Tuning a minibinder against a bacterial GRAM domain-containing protein

Target, a bacterial GRAM domain-containing protein: MAKFQLSPGETLIGSGMMSIYLKQGLSKKPFQGNIYITNQRACFKISMMPGALDMDLPLEDIRGFSVSGVAIFTQVTIHSRTGENYSFTGFPAKKLQGWLMQLGVQKL

Starting binder, 77 residues: MSEKTKRFVDFLAEQYDEPPDKVLDVFSLYSEKEFNELVEQFERKEAEFGESEKFLEAMNKIVSEVAEKYFEKKAKN

The target site combines a strand surface bearing Met17, Tyr21, Pro30 and Gln32 with hydrophobic loop residues, including Val70, Ile72, Phe73 and Phe91. Binder helix 4 lies along the strands, while helices 1 and 2 meet the loops. All structures here are modeled, so every effect on binding is a prediction. Each round edits the current lead, the best binder so far.

Round 1 makes Glu68→Trp in helix 4, where the glutamate only grazes target Tyr21 and Lys28 through Pro30. The edit is computed to be favorable and is kept. Tryptophan rests against Tyr21, Pro30 and neighboring strand residues and hydrogen-bonds to target Thr89, probably helping by covering an underused surface.

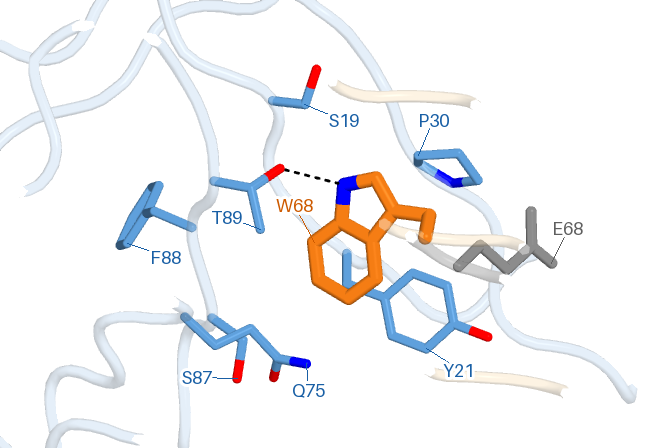
Glu68→Trp near Tyr21, Pro30 and Thr89, with the old side chain gray, the new one orange and target residues blue. The close-ups each come from a single predicted structure, whose polar contacts are dashed; a bond that most other predictions lack is treated as absent in the text.

Round 2 tries Val26→Ala/Ser64→Ala/Trp68→Leu. Val26 in helix 2 touches the target loop from Val70 to Phe73, Ser64 in helix 4 skims target Ser19, Thr89 and Gly90, and Trp68 spans the strands. The variant scores far above the current lead and replaces it. Ala26 keeps only Phe73, Ala64 meets target Pro30 and makes a backbone hydrogen bond with Tyr21, and Leu68 lies against target Tyr21 and Lys28. Binder Glu18 also gains a salt bridge to target Lys94. Smaller side chains may seat the helices better, though no single edit can take the credit.

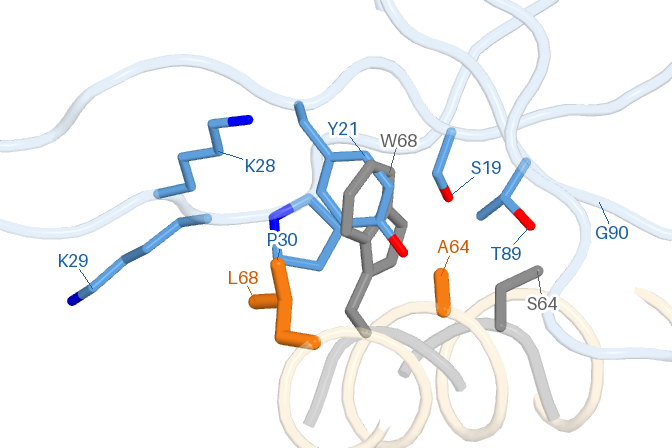
Trp68→Leu/Ser64→Ala near target Tyr21, Lys28 and Pro30.

Round 3 brings Tyr16→Phe/Ala26→Leu/Glu65→Lys. On the target, Tyr16 of helix 1 touches Ile72, Gly90 and Phe91, Ala26 touches Phe73, and Glu65 of helix 4 touches Pro30. The result scores below the current lead. Phe16 and Lys65 keep the same partners, while Leu26 adds target Val70. Bulk beside the loop or the charge reversal could be responsible.

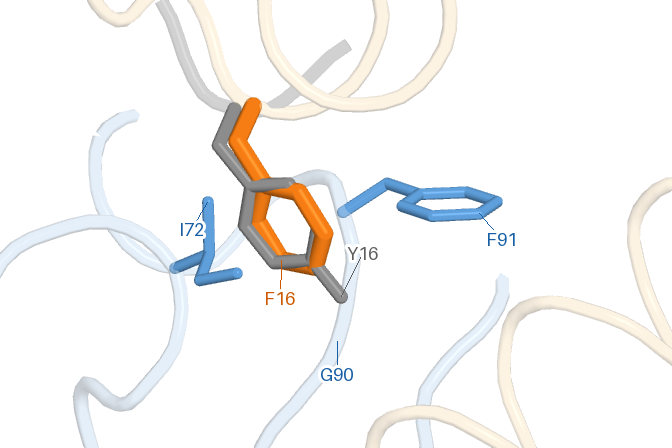
Tyr16→Phe near target Ile72, Gly90 and Phe91.

Round 4 tests Asp17→Tyr/Ala26→Met. Asp17, in a binder loop, has a backbone hydrogen bond with target Lys94, and Ala26 sits on target Phe73. The pair is computed to be strongly unfavorable. Tyr17 keeps that bond and adds one to target Lys95, while Met26 reaches target Val70 and Ala71. Added contacts may not repay the cost of fitting larger side chains.

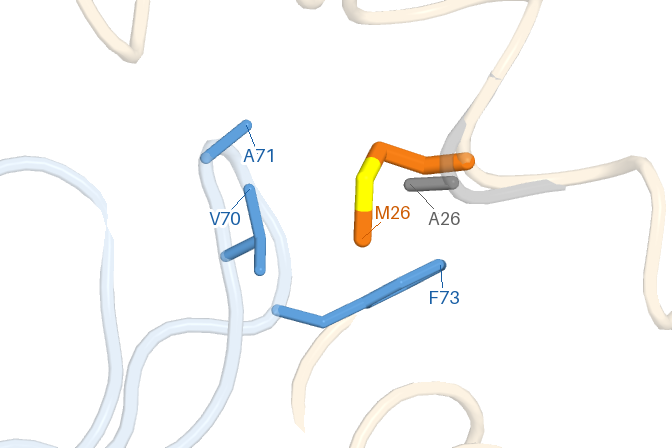
Ala26→Met near target Val70, Ala71 and Phe73.

In round 5, Lys22→Ala/Lys61→Leu replaces a helix 2 lysine that brushes target Ala71 and a helix 4 lysine with a backbone hydrogen bond to target Gln32. This scores above the current lead and is carried forward. Ala22 remains peripheral, while Leu61 settles on target Pro30, whose nonpolar ring plausibly suits leucine.

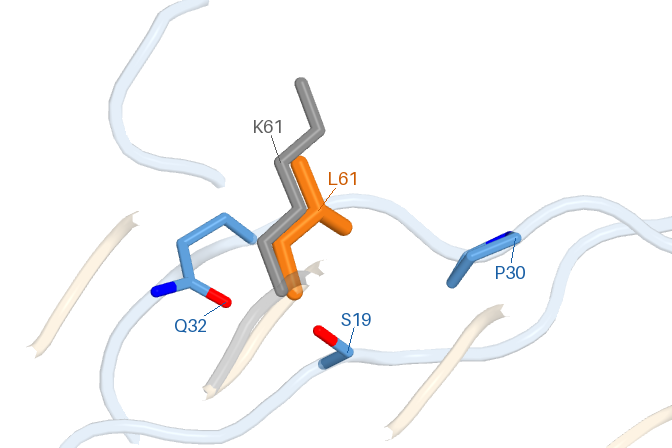
Lys61→Leu near target Ser19, Pro30 and Gln32.

Round 6 combines Val23→Asp/Ala26→Trp/Leu68→Phe. On the target, Val23 of helix 2 contacts Ile72, Ala26 contacts Phe73, and Leu68 contacts Tyr21 and Lys28. The combination scores far below the current lead. Phe68 broadens its contacts, but Asp23 loses hold of the target, Trp26 shifts to Ile72, and binder Phe27 leaves both Ile72 and Phe73. Charge and bulk probably disrupt the hydrophobic grip on this loop.

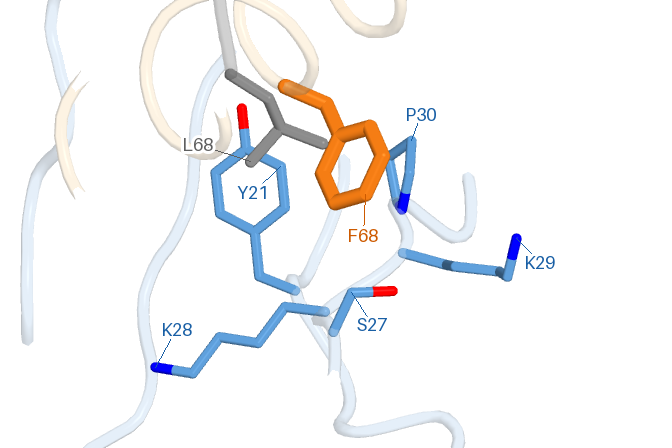
Leu68→Phe near target Tyr21, Lys28 and Pro30.

Round 7 makes Gln15→Asn, shortening a helix 1 residue that rests on target Phe91. The edit is computed to be neutral and is not kept. Asparagine still reaches Phe91, suggesting that the extra length is dispensable.

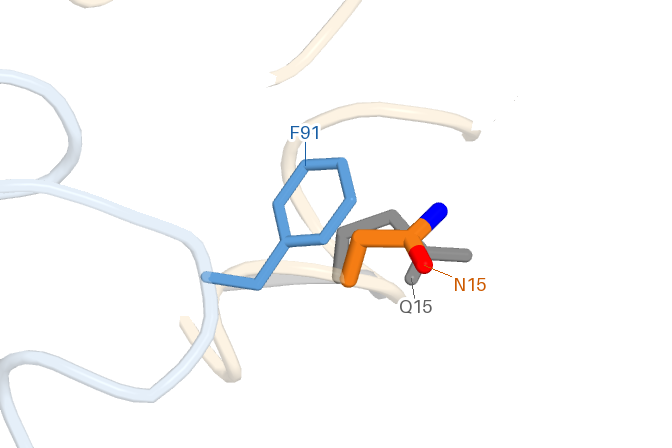
Gln15→Asn beside target Phe91.

Round 8 tries Ala22→Lys/Glu57→Gln/Leu68→Glu. Ala22 is near target Ala71, Glu57 in helix 4 engages target Met17 and Gln32, and Leu68 covers target Tyr21 and Lys28. Together the edits are computed to be unfavorable. Lys22 and Gln57 retain the old contacts, but Glu68 loses Tyr21. A carboxylate is probably a poorer partner than leucine for that aromatic ring.

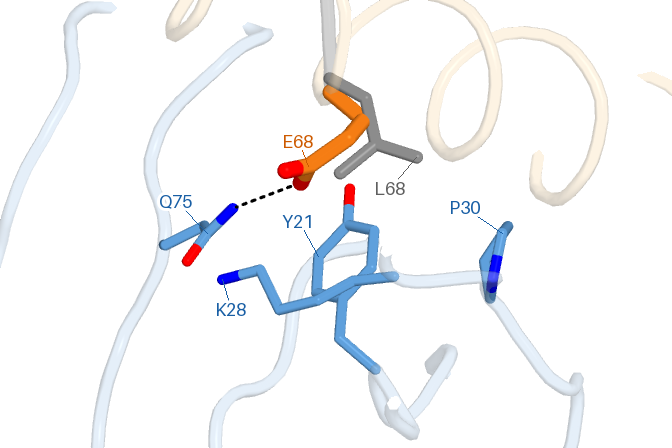
Leu68→Glu near target Tyr21 and Lys28.

Round 9 applies Leu61→Asn to the leucine lying on target Pro30. It scores below the current lead. Asparagine leaves Pro30 and only skims target Ser19 and Gln32, while binder Asn60 loses its hydrogen bond to Gln32. This lone edit supports the value of nonpolar packing at position 61.

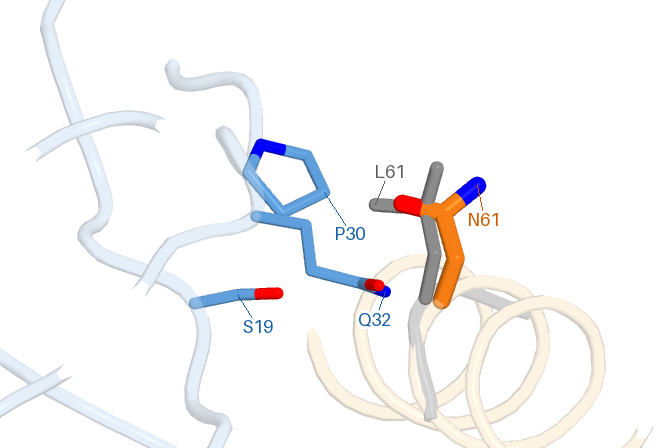
Leu61→Asn near target Ser19, Pro30 and Gln32.

Round 10 tests Gln15→Asn/Tyr30→Phe/Val66→Ala. Gln15 touches target Phe91, while Tyr30 in a binder loop and Val66 in helix 4 both touch target Phe73. Computed to be favorable, the set becomes the current lead. Each new residue keeps its partner, and binder Val63 gains target Ile72. Since Gln15→Asn was neutral alone, trimming around Phe73 is the likelier cause.

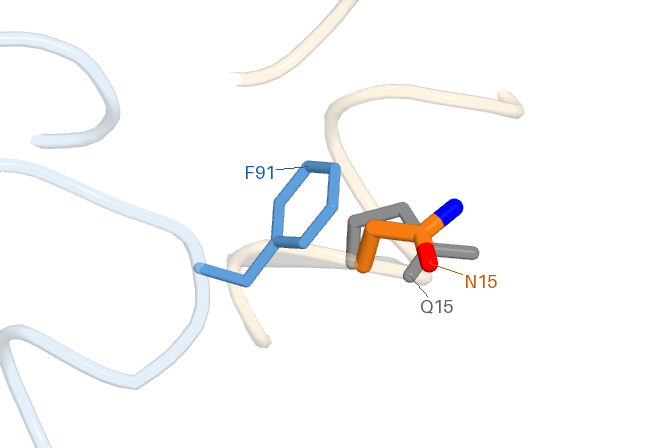
Gln15→Asn beside target Phe91.

Round 11 makes Asn60→Gln in helix 4. The asparagine touches target Met17 and hydrogen-bonds to Gln32 and the Phe91 backbone. The variant scores about level with the current lead, which stays. Glutamine keeps those bonds and adds one to the Met17 backbone, a gain perhaps offset by ordering a longer side chain.

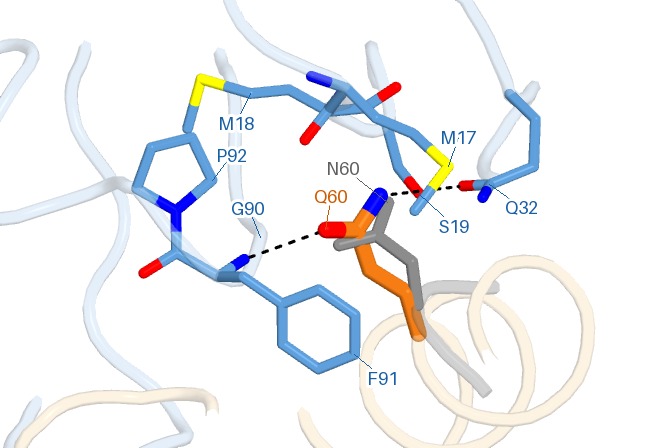
Asn60→Gln near target Met17, Gln32 and Phe91.

Round 12 brings Ala26→Leu/Glu65→Lys/Leu68→Glu. The old target partners are Phe73 for Ala26, Pro30 for Glu65, and Tyr21 and Lys28 for Leu68. This design scores below the current lead. Leu26 spreads onto target Val70 and Ala71, Lys65 stays on Pro30, and Glu68 trades Lys28 for Pro30. Binder Val63 loses target Ile72. Crowding at the loop and charge beside Tyr21 may both contribute.

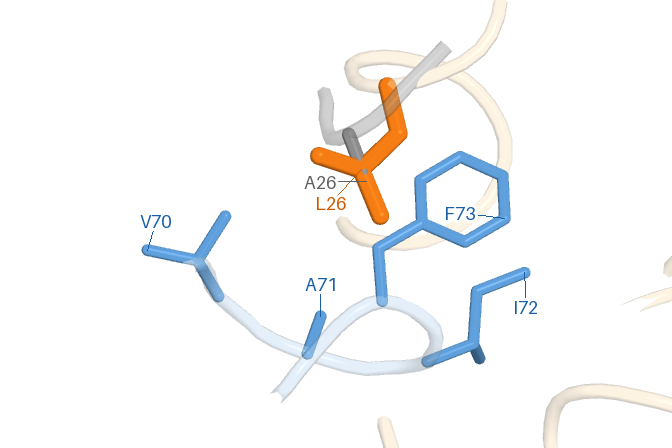
Ala26→Leu near target Val70, Ala71 and Phe73.

In round 13, the edits are Tyr16→Phe/Glu57→Gln/Ala64→Gly. On the target, Tyr16 bridges Ile72 and Phe91, Glu57 meets Met17 and Gln32, and Ala64 meets Tyr21 and Pro30. The computed effect is neutral, and the set is dropped. Phe16 and Gln57 preserve their contacts, while Gly64 loses Pro30 but keeps the backbone bond to Tyr21. Neither the Tyr16 hydroxyl nor the Glu57 charge appears essential.

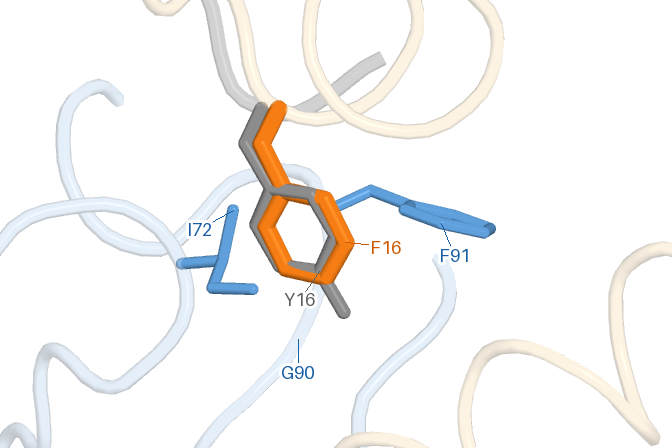
Tyr16→Phe near target Ile72, Gly90 and Phe91.

Round 14 combines Ala22→Asp/Ala64→Leu/Ala66→Thr. Ala22 grazes target Ala71, Ala64 sits by target Tyr21 and Pro30, and Ala66 touches target Phe73. The edits are computed to be strongly unfavorable. Asp22 and Thr66 keep their neighbors, whereas Leu64 adds target Ser19 and Thr89 but loses the backbone bond to Tyr21. The salt bridge from binder Glu18 also disappears. Leucine may wedge helix 4 away from the strands, though the other edits could share the blame.

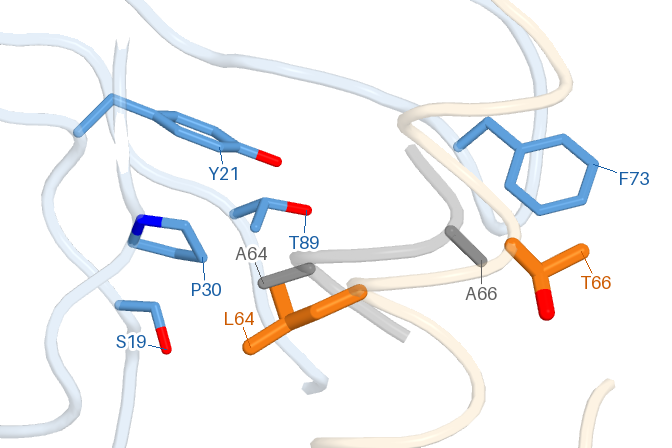
Ala64→Leu/Ala66→Thr near target Tyr21, Pro30, Phe73 and Thr89.

Round 15 tries Phe55→Leu/Glu57→Gln/Tyr70→Trp, all in helix 4. Phe55 has no lasting target contact, Glu57 meets target Met17 and Gln32, and Tyr70 meets target Val70 and Phe73. Scoring about the same as the current lead, the variant is set aside. Trp70 adds target Gly69 and binder Asn60 switches hydrogen-bond partners, with no evident net benefit.

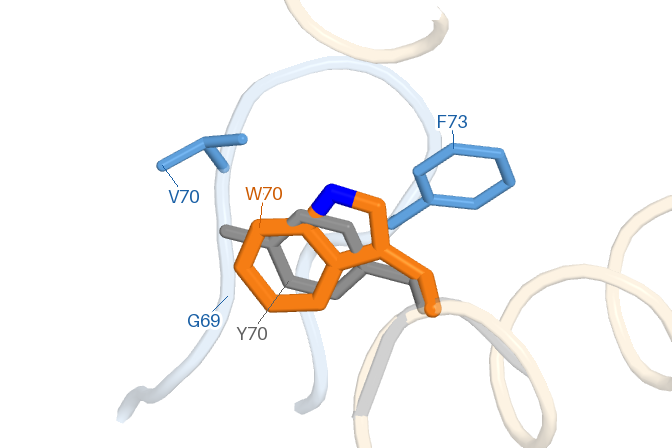
Tyr70→Trp near target Gly69, Val70 and Phe73.

Round 16 tests Asn15→Leu/Phe71→Thr. Asn15 rests on target Phe91, and Phe71 in helix 4 covers target Ser68, Gly69 and Gln75. The pair is computed to be neutral and is not adopted. Leu15 keeps Phe91, Thr71 only brushes Gln75, and binder Glu18 loses its salt bridge. The contacts do not explain why these losses are tolerated.

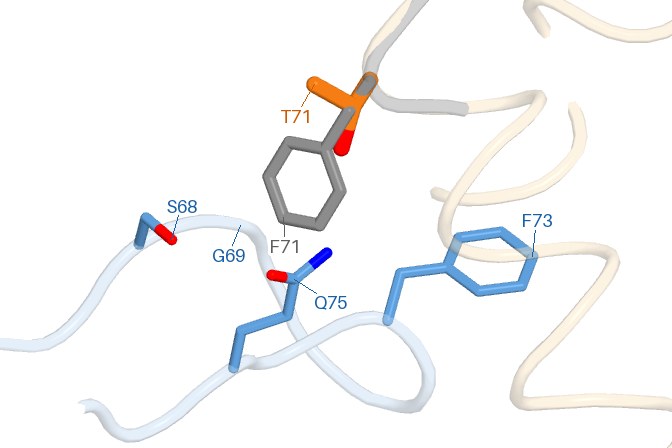
Phe71→Thr near target Ser68, Gly69 and Gln75.

Round 17 makes Asn15→Leu/Leu56→Met. Both old residues touch target Phe91, and Leu56 in helix 4 also touches target Met17. The result scores on a par with the current lead, which stands. Contacts are unchanged, suggesting that these side chains cover the patch comparably.

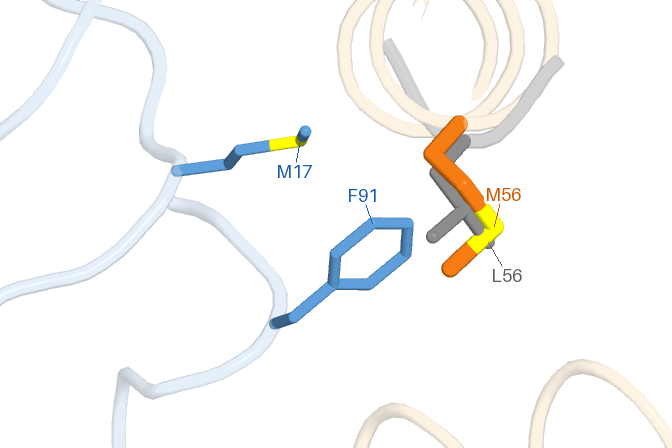
Leu56→Met near target Met17 and Phe91.

The best design overall comes from round 10 and is predicted to score far above the start. It carries Gln15→Asn/Lys22→Ala/Val26→Ala/Tyr30→Phe/Lys61→Leu/Ser64→Ala/Val66→Ala/Glu68→Leu, and its interface is modeled with confidence.

Final binder: MSEKTKRFVDFLAENYDEPPDAVLDAFSLFSEKEFNELVEQFERKEAEFGESEKFLEAMNLIVAEAALKYFEKKAKN

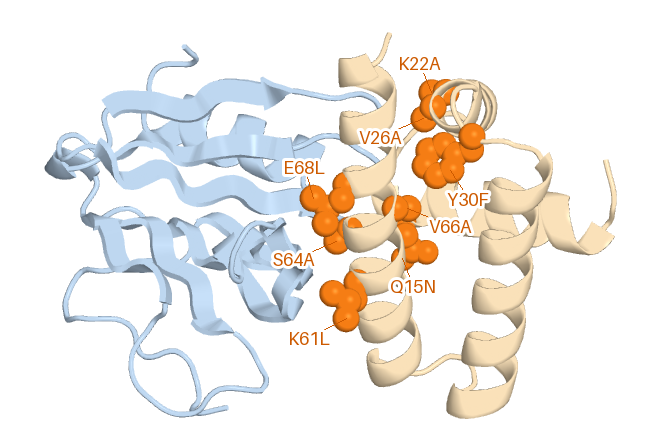
The final complex, with the target pale blue, the binder pale orange and side chains that differ from the start as orange spheres.

For this target, the predictions favor a hydrophobic cradle around its Ile72 and Phe73, built from aromatic residues at binder positions 16, 27, 30 and 70, valines at 23 and 63, and alanines at 26, 66 and 67. Along the strands, they favor binder Leu61 on target Pro30, Leu68 on target Tyr21, and a very small residue at 64 that permits the backbone bond to Tyr21. Binder Leu56 covers target Met17 and Phe91, an amide at 60 supplies hydrogen bonds, and positions 15 and 57 allow some variety. The predictions argue against asparagine at 61 and, on the less direct evidence of combined edits, against bulk at 26 or 64 and acidic side chains at 23 or 68.